The target is the head-to-tail connector protein from Weiservirinae.

Target sequence: MTPTVGRVVHYRRPGRPDAPPQAAIITDVGPDTEDGSMPAVALAVLDSANACVRFLSDVPFTYVPTPGHWSWPPRV

Starting minibinder sequence: QSPVERLFSILLENEHEEFVDEFFRMLEGLPSEDSEFVIDDYDRGGEEDRLTKRQLRRMLRQLRRKIRIRKRERERQRQ

Here is the predicted structure of the unmutated complex.
Amino acid sequence: MTPTVGRVVHYRRPGRPDAPPQAAIITDVGPDTEDGSMPAVALAVLDSANACVRFLSDVPFTYVPTPGHWSWPPRV
Amino acid sequence: QSPVERLFSILLENEHEEFVDEFFRMLEGLPSEDSEFVIDDYDRGGEEDRLTKRQLRRMLRQLRRKIRIRKRERERQRQ
Repeated sequence: MTPTVGRVVHYRRPGRPDAPPQAAIITDVGPDTEDGSMPAVALAVLDSANACVRFLSDVPFTYVPTPGHWSWPPRV
Repeated sequence: QSPVERLFSILLENEHEEFVDEFFRMLEGLPSEDSEFVIDDYDRGGEEDRLTKRQLRRMLRQLRRKIRIRKRERERQRQ
């Protein structure tokens, strides 16, 4: 799958390893990687606990739930 | 373009009704119509919008309506 602006993804807040992922939207896609792996992205993250939306930059990808990383949401 | 306008443009352009519905659910969890919701743009020097629950609900309703109209028009053109 290729990340594009507007895709809904999951983000895991740093320092909260057992917390569920937060819903986020890709707001920008970083440069292509040398090996074709998933690029870092910018996100708008829904933070329900703090009643806010946060724009974050340079968020790396993960296949395994990892704090501070974005990942594809599971199939509905 | 303010942080809320930036967010809403992206949601409209991508017709993300599911994300808008999640936004409504989060908003309805706030205790008061005067409760504040913050849209924080760290990428642009920490600029932020502070909106009341009432203001944001009205804006989200308008956004959802625009998304639904846009989806209907696009679907009609494809048929």

All structures and changes in binding described here are computed predictions, not measurements.

Round 1. Asn14, in the binder's first helix, rests against target Gly6. What does p.Asn14Tyr do?

Result: Predicted binding is essentially unchanged, and the start remains the working design. Tyrosine reaches target Val5 as well as Gly6, but losses elsewhere, including the contact of binder His16 with target Val8, may offset this.

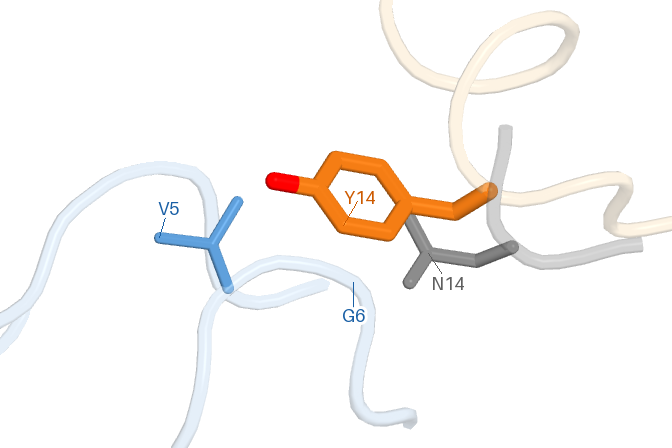
The p.Asn14Tyr site, with the old side chain in gray, the new one in orange, and target Val5 and Gly6 in blue. Only one of the repeated predictions is pictured each time, with dashes for its possible hydrogen bonds; a bond that most other predictions lack is treated as absent in the text.

Round 2. Asp41, on the binder's strand, lies against target Phe55. What happens when p.Asp41Glu lengthens this acidic side chain?

Result: The variant ranks about level with the working design and is set aside. Glutamate only grazes target Phe55, which suggests that the original contact contributes little.

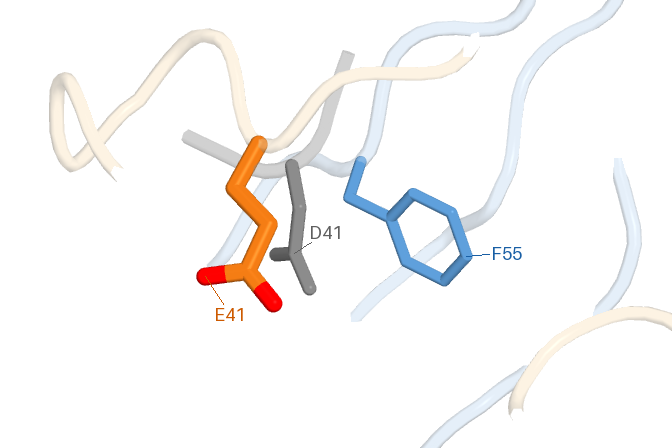
The p.Asp41Glu substitution beside target Phe55.

Round 3. His16, in a binder loop, hydrogen-bonds to the backbone of target Gly6 and touches Gly6, Val8 and Ile25. How does p.His16Tyr fare?

Result: The modelled interaction holds steady, so histidine stays. Tyrosine keeps the hydrogen bond and the contacts with target Gly6 and Ile25, but leaves Val8. The two rings apparently serve about equally well.

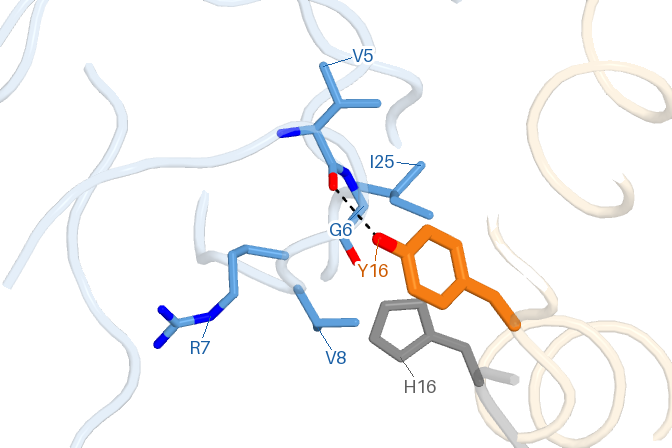
A view of p.His16Tyr with target Val5, Gly6, Arg7, Val8 and Ile25.

Round 4. Met26, in the binder's second helix, touches target Leu46 and Ser48. What follows from p.Met26Leu?

Result: No real change in binding is predicted, and the substitution is not kept. The shorter leucine retains target Ser48 but loses Leu46, while binder Ile39 picks up target Phe55, possibly in compensation.

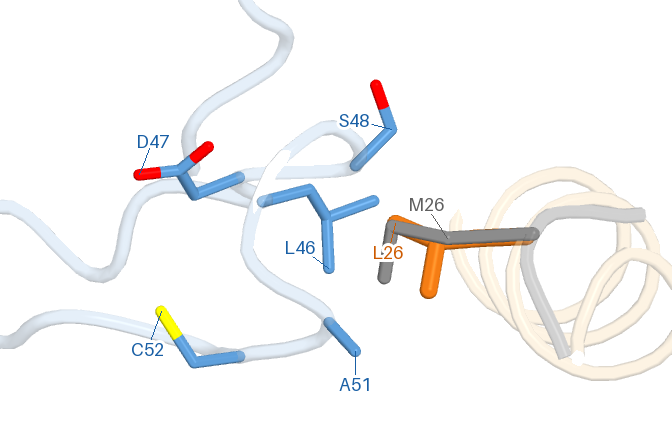
The p.Met26Leu site near target Leu46, Asp47, Ser48, Ala51 and Cys52.

Round 5. Binder Glu22, in the second helix, touches target Leu46, while binder Phe37, on the strand, covers target Ala51, Cys52 and Val53. What is the effect of p.Glu22Leu + p.Phe37Val?

Result: The pair is predicted to strengthen binding and enters the working design. Leu22 only brushes target Ala23 and Leu46, and Val37 keeps just Ala51. Binder Met26 now reaches target Ala51, and binder Asp40 meets target Arg54. Removing a charge beside a nonpolar patch may help, as may trimming a bulky ring, but neither substitution is tested alone.

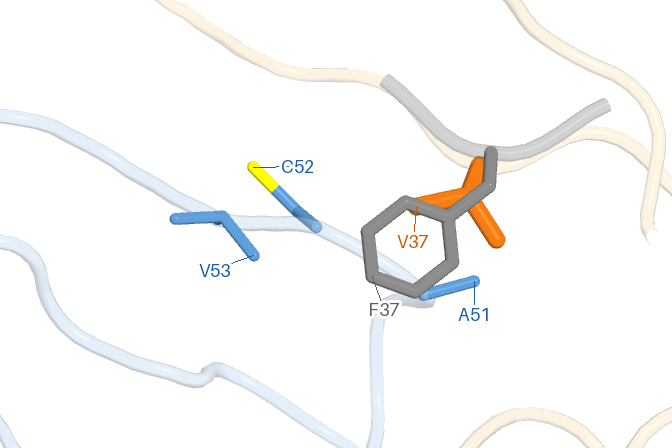
The p.Phe37Val substitution with target Ala51, Cys52 and Val53.

Round 6. On the binder's strand, Asp40 forms backbone hydrogen bonds with target Val53 and Phe55 and leans against Arg54. How does p.Asp40Thr compare?

Result: It ranks worse, and aspartate stays. Threonine preserves the backbone bonds but loses target Arg54, and binder Asp43 loses its packing against target Phe55, Leu56 and Ser57. An acidic side chain probably suits the positively charged arginine better than a neutral one does.

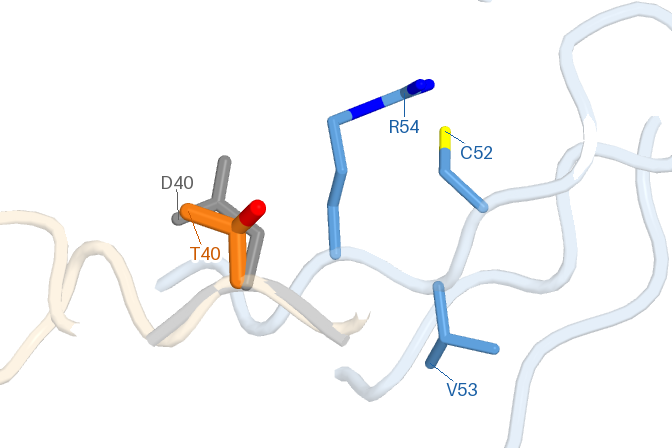
The p.Asp40Thr site alongside target Cys52, Val53 and Arg54.

Round 7. Phe23, in the binder's second helix, sits against target Val53. What comes of p.Phe23Leu?

Result: The modelled interaction gets much stronger, and Leu23 joins the working design. The leucine itself makes only faint contact with target Leu46 and Val53, but binder Phe19 gains contacts with target Ala23 and Leu46. The smaller side chain may let the neighbouring ring settle more fully onto this nonpolar surface.

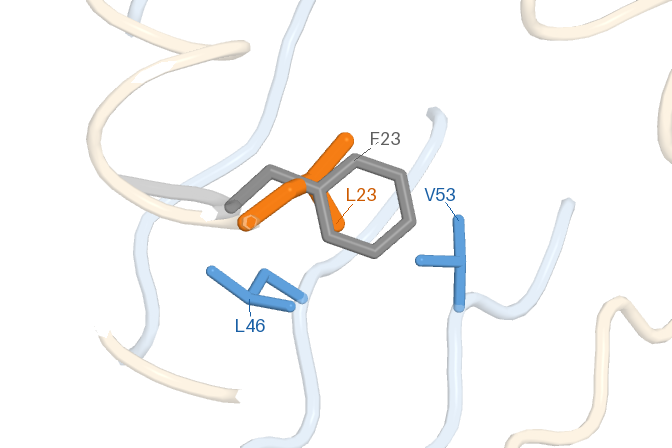
A view of p.Phe23Leu with target Leu46 and Val53.

Round 8. Binder Asp40 now forms a salt bridge with target Arg54, in addition to its earlier packing and backbone bonds. What does p.Asp40Thr do in this setting?

Result: Again it is predicted to weaken binding, and it is dropped. The backbone bonds to target Val53 and Phe55 survive, while both the packing and the salt bridge with Arg54 disappear. This supports a role for the side chain beyond the pairing of the strands.

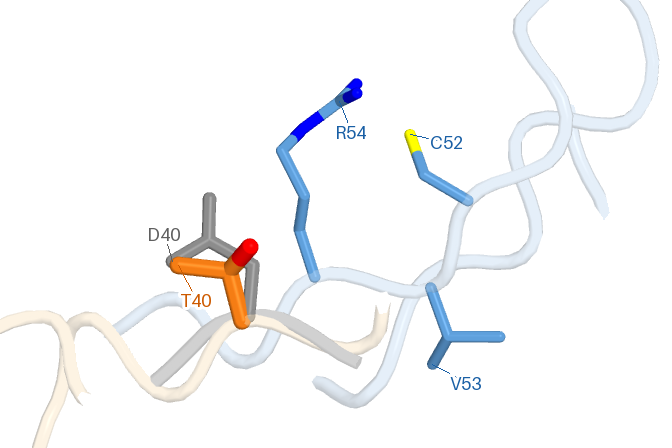
The p.Asp40Thr substitution with target Cys52, Val53 and Arg54.

Round 9. In the binder's first helix, Leu7 lies against target Val53 and Phe55, and Leu11 skims target Ile25. How does p.Leu7His + p.Leu11Val rank?

Result: It ranks far worse, and both leucines stay. The variant cannot be placed reliably on the target, so its contacts are unknown. A polar histidine plausibly suits the two hydrophobic target residues poorly, though valine, which is less favorable in helices than leucine, may share the blame.

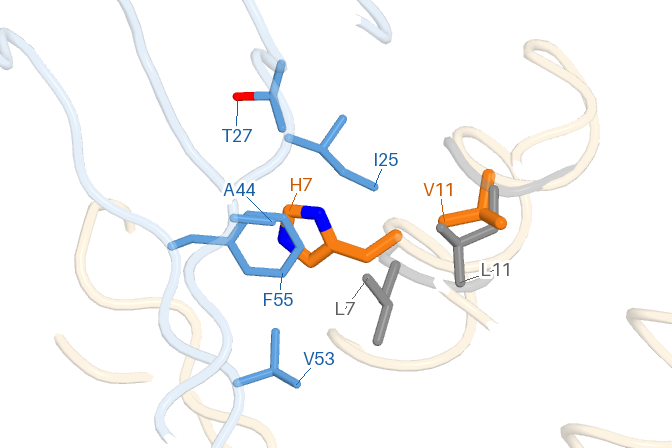
The p.Leu7His + p.Leu11Val variant overlaid on the working design's pose, with target Ile25, Thr27, Ala44, Val53 and Phe55.

Round 10. Binder Arg6, in the first helix, touches target Phe55, and binder Asp40 pairs its charge with target Arg54. What happens with p.Arg6Phe + p.Asp40Ile?

Result: The modelled interaction gets weaker, so neither is adopted. Phe6 touches target Thr27 and Phe55, while binder Leu7 and Ile10 lose contact with that target ring. Ile40 keeps the backbone bonds and still touches target Arg54, but cannot form a salt bridge. Loss of the charge would fit the threonine results, although the effects of the two substitutions cannot be separated.

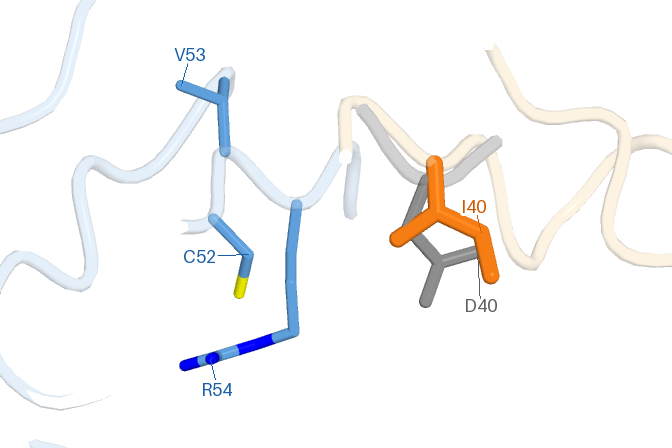
The p.Asp40Ile site next to target Cys52, Val53 and Arg54.

Round 11. Binder Leu7 contacts target Val53 and Phe55, and Asn14, further along the same helix, contacts target Gly6. What is predicted for p.Leu7Phe + p.Asn14Val?

Result: Binding is predicted to weaken sharply, and the pair is discarded. Both new residues keep the old contacts, with Phe7 adding target Ala44 and Val14 adding target Val5. However, binder Phe19 loses target Leu46, and binder Asp40 no longer packs against target Arg54. The larger ring may shift the binder out of its fit, though Val14 could also contribute.

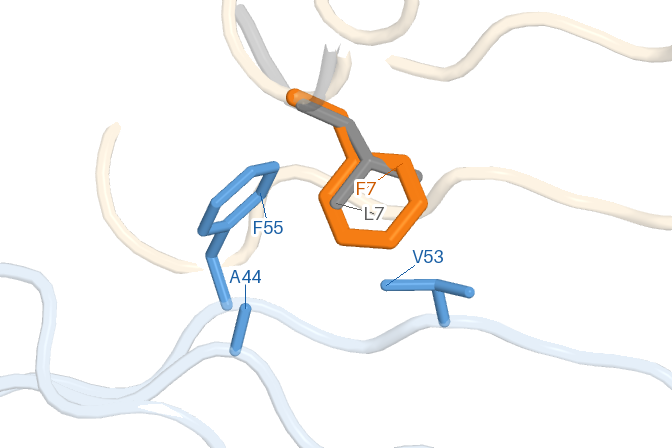
A view of p.Leu7Phe with target Ala44, Val53 and Phe55.

Round 12. Val38, on the binder's strand, makes backbone hydrogen bonds with target Ala51 and Val53, while binder Asn14 touches target Gly6. Where does p.Asn14Tyr + p.Val38Asp rank?

Result: It ranks worse than the working design, which stands. Tyr14 again adds target Val5 and Asp38 keeps the backbone bonds, but binder Asp40 loses its salt bridge with target Arg54. Since p.Asn14Tyr alone is neutral in the starting design, suspicion falls on Asp38, as aspartate favors a strand much less than valine does.

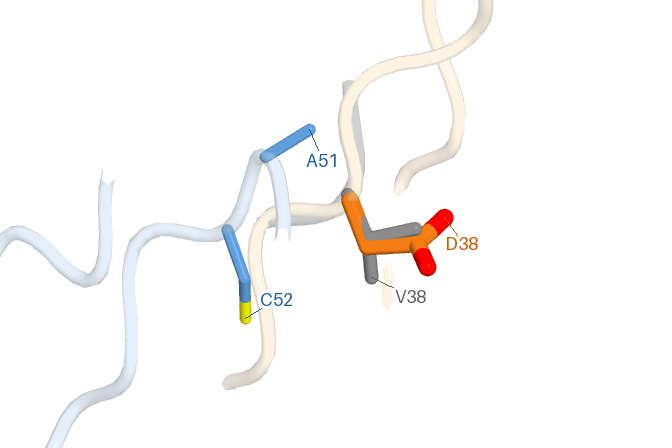
The p.Val38Asp substitution beside target Ala51 and Cys52.

Round 13. Leu30, in a binder loop, is only just in contact with target Ala51. What does p.Leu30His bring?

Result: The modelled interaction gets far weaker, and leucine is retained. Histidine hydrogen-bonds to the backbone of target Ser48 and rests against Ala51, while binder Phe19 loses target Leu46. These contacts do not readily explain so large a drop, although partly burying a polar ring may cost more than the new bond returns.

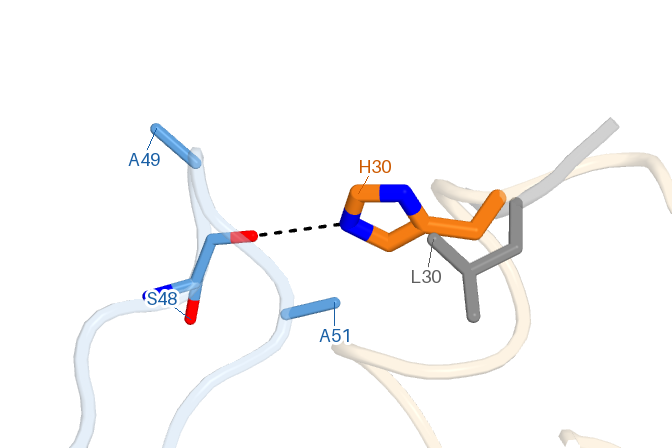
The p.Leu30His site with target Ser48, Ala49 and Ala51.

Round 14. Binder Val38 pairs with target Ala51 and Val53 through its backbone. How does the design respond to p.Val38Ser?

Result: Serine is predicted to weaken binding and is not carried forward. The backbone bonds persist, yet binder Asp40 loses its packing and salt bridge with target Arg54. Together with the aspartate variant, this suggests that the branched valine steadies the strand and helps position Asp40.

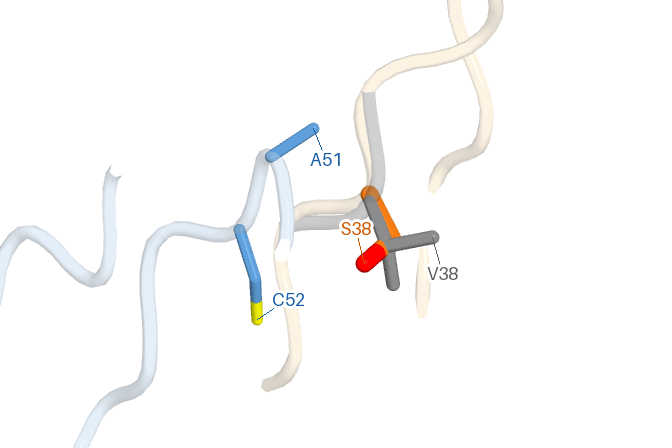
A view of p.Val38Ser with target Ala51 and Cys52.

Round 15. Phe19, in the binder's second helix, spreads over target Ala23, Ala24, Ile25 and Leu46. What is the outcome of p.Phe19His?

Result: The variant ranks much worse, so phenylalanine stays. His19 hydrogen-bonds to the backbone of target Gly6 and touches Gly6, Val8 and Ile25, taking over contacts that binder His16 loses. It no longer covers target Ala23, Ala24 or Leu46, and that missing hydrophobic packing is the likely cost.

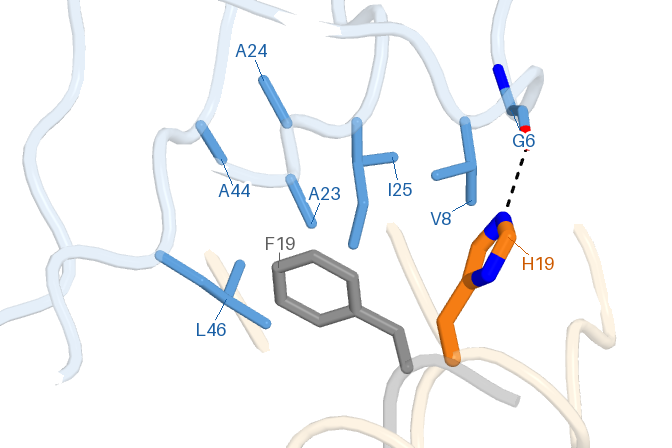
The p.Phe19His substitution among target Gly6, Val8, Ala23, Ala24, Ile25, Ala44 and Leu46.

Round 16. Binder Leu7 meets target Val53 and Phe55 from the first helix. What does p.Leu7Trp do there?

Result: It is predicted to weaken binding greatly and is rejected. No dependable bound arrangement emerges, so no new contacts can be assigned. Tryptophan is hydrophobic but may simply be too large, in line with the variant carrying phenylalanine here.

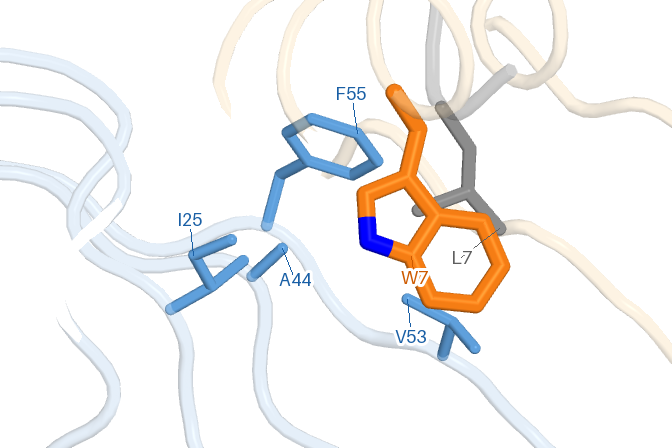
The p.Leu7Trp site near target Ile25, Ala44, Val53 and Phe55.

Round 17. Binder His16 hydrogen-bonds from its loop to the backbone of target Gly6 and touches Val8 and Ile25, while Asp41, on the binder's strand, now only grazes target Phe55. How does p.His16Ser + p.Asp41Ala fare?

Result: The modelled interaction gets stronger, and both substitutions pass into the working design. Ser16 gives up the hydrogen bond and merely brushes target Gly6 and Ile25, and Ala41 remains marginal to target Phe55. Meanwhile, binder Glu18 and Phe19 gain target Val8, and binder Asn14 gains target Val5. A smaller loop residue may let these neighbours move in, but the gain can be credited only to the pair.

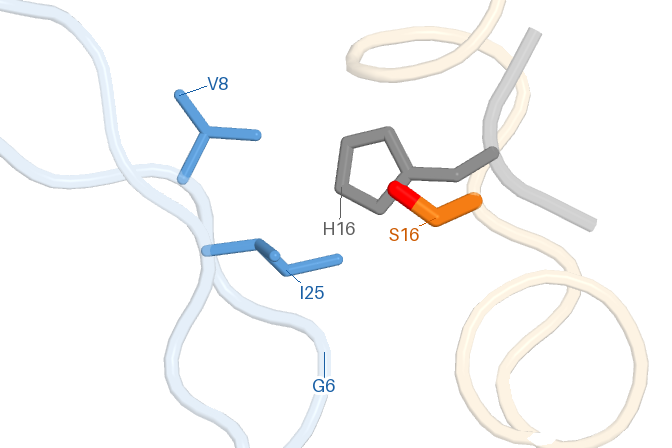
A view of p.His16Ser with target Gly6, Val8 and Ile25.

Round 18. In this working design, binder Leu7 still lies against target Val53 and Phe55. What follows from p.Leu7Ser?

Result: The design ranks far worse, and leucine is kept. The variant's position on the target is too uncertain for contacts to be read. Small, polar serine probably cannot supply the nonpolar surface that leucine offers.

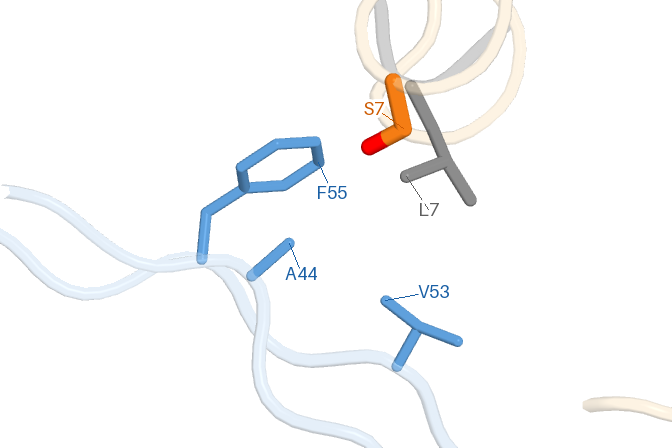
The p.Leu7Ser variant overlaid on the working design's pose, with target Ala44, Val53 and Phe55.

The best design overall is the one from round 17, which carries p.His16Ser + p.Glu22Leu + p.Phe23Leu + p.Phe37Val + p.Asp41Ala. It ranks far better than the start, and its interface is predicted with confidence.

Final sequence: QSPVERLFSILLENESEEFVDLLFRMLEGLPSEDSEVVIDAYDRGGEEDRLTKRQLRRMLRQLRRKIRIRKRERERQRQ

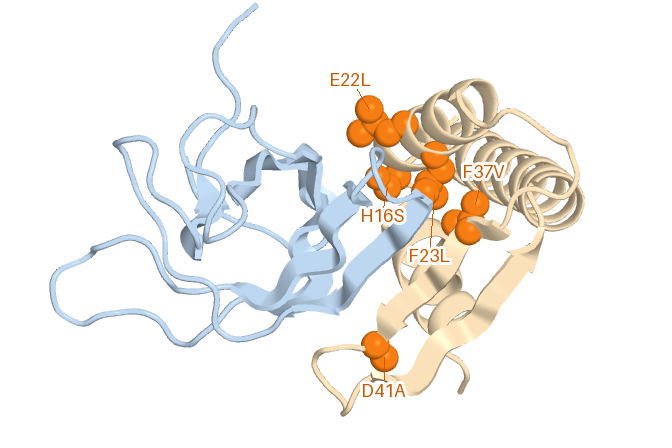
The whole final complex, with the target in pale blue, the binder in pale orange and the side chains that differ from the start as orange spheres.

Against this target, the predictions favor well-fitted hydrophobic side chains beside a paired strand. Binder position 7 prefers leucine against target Val53 and Phe55, and position 19 prefers phenylalanine to histidine over target Val8, Ala24, Ile25 and Leu46. Binder positions 38 and 40 bond through their backbones to target Ala51, Val53 and Phe55, yet their side chains appear to matter too: a strand-forming valine at 38, and at 40 an aspartate that can pair with target Arg54.

Around this core, the predictions lean toward less bulk in the binder, most clearly with leucine in place of phenylalanine at 23. Ser16, Leu22, Val37 and Ala41 are supported only as members of pairs. The changes to avoid appear to be aromatic or polar residues at 7, histidine at 19 or 30, small polar residues at 38 and loss of the charge at 40. An added contact or hydrogen bond does not by itself improve predicted binding, especially when hydrophobic packing is lost elsewhere.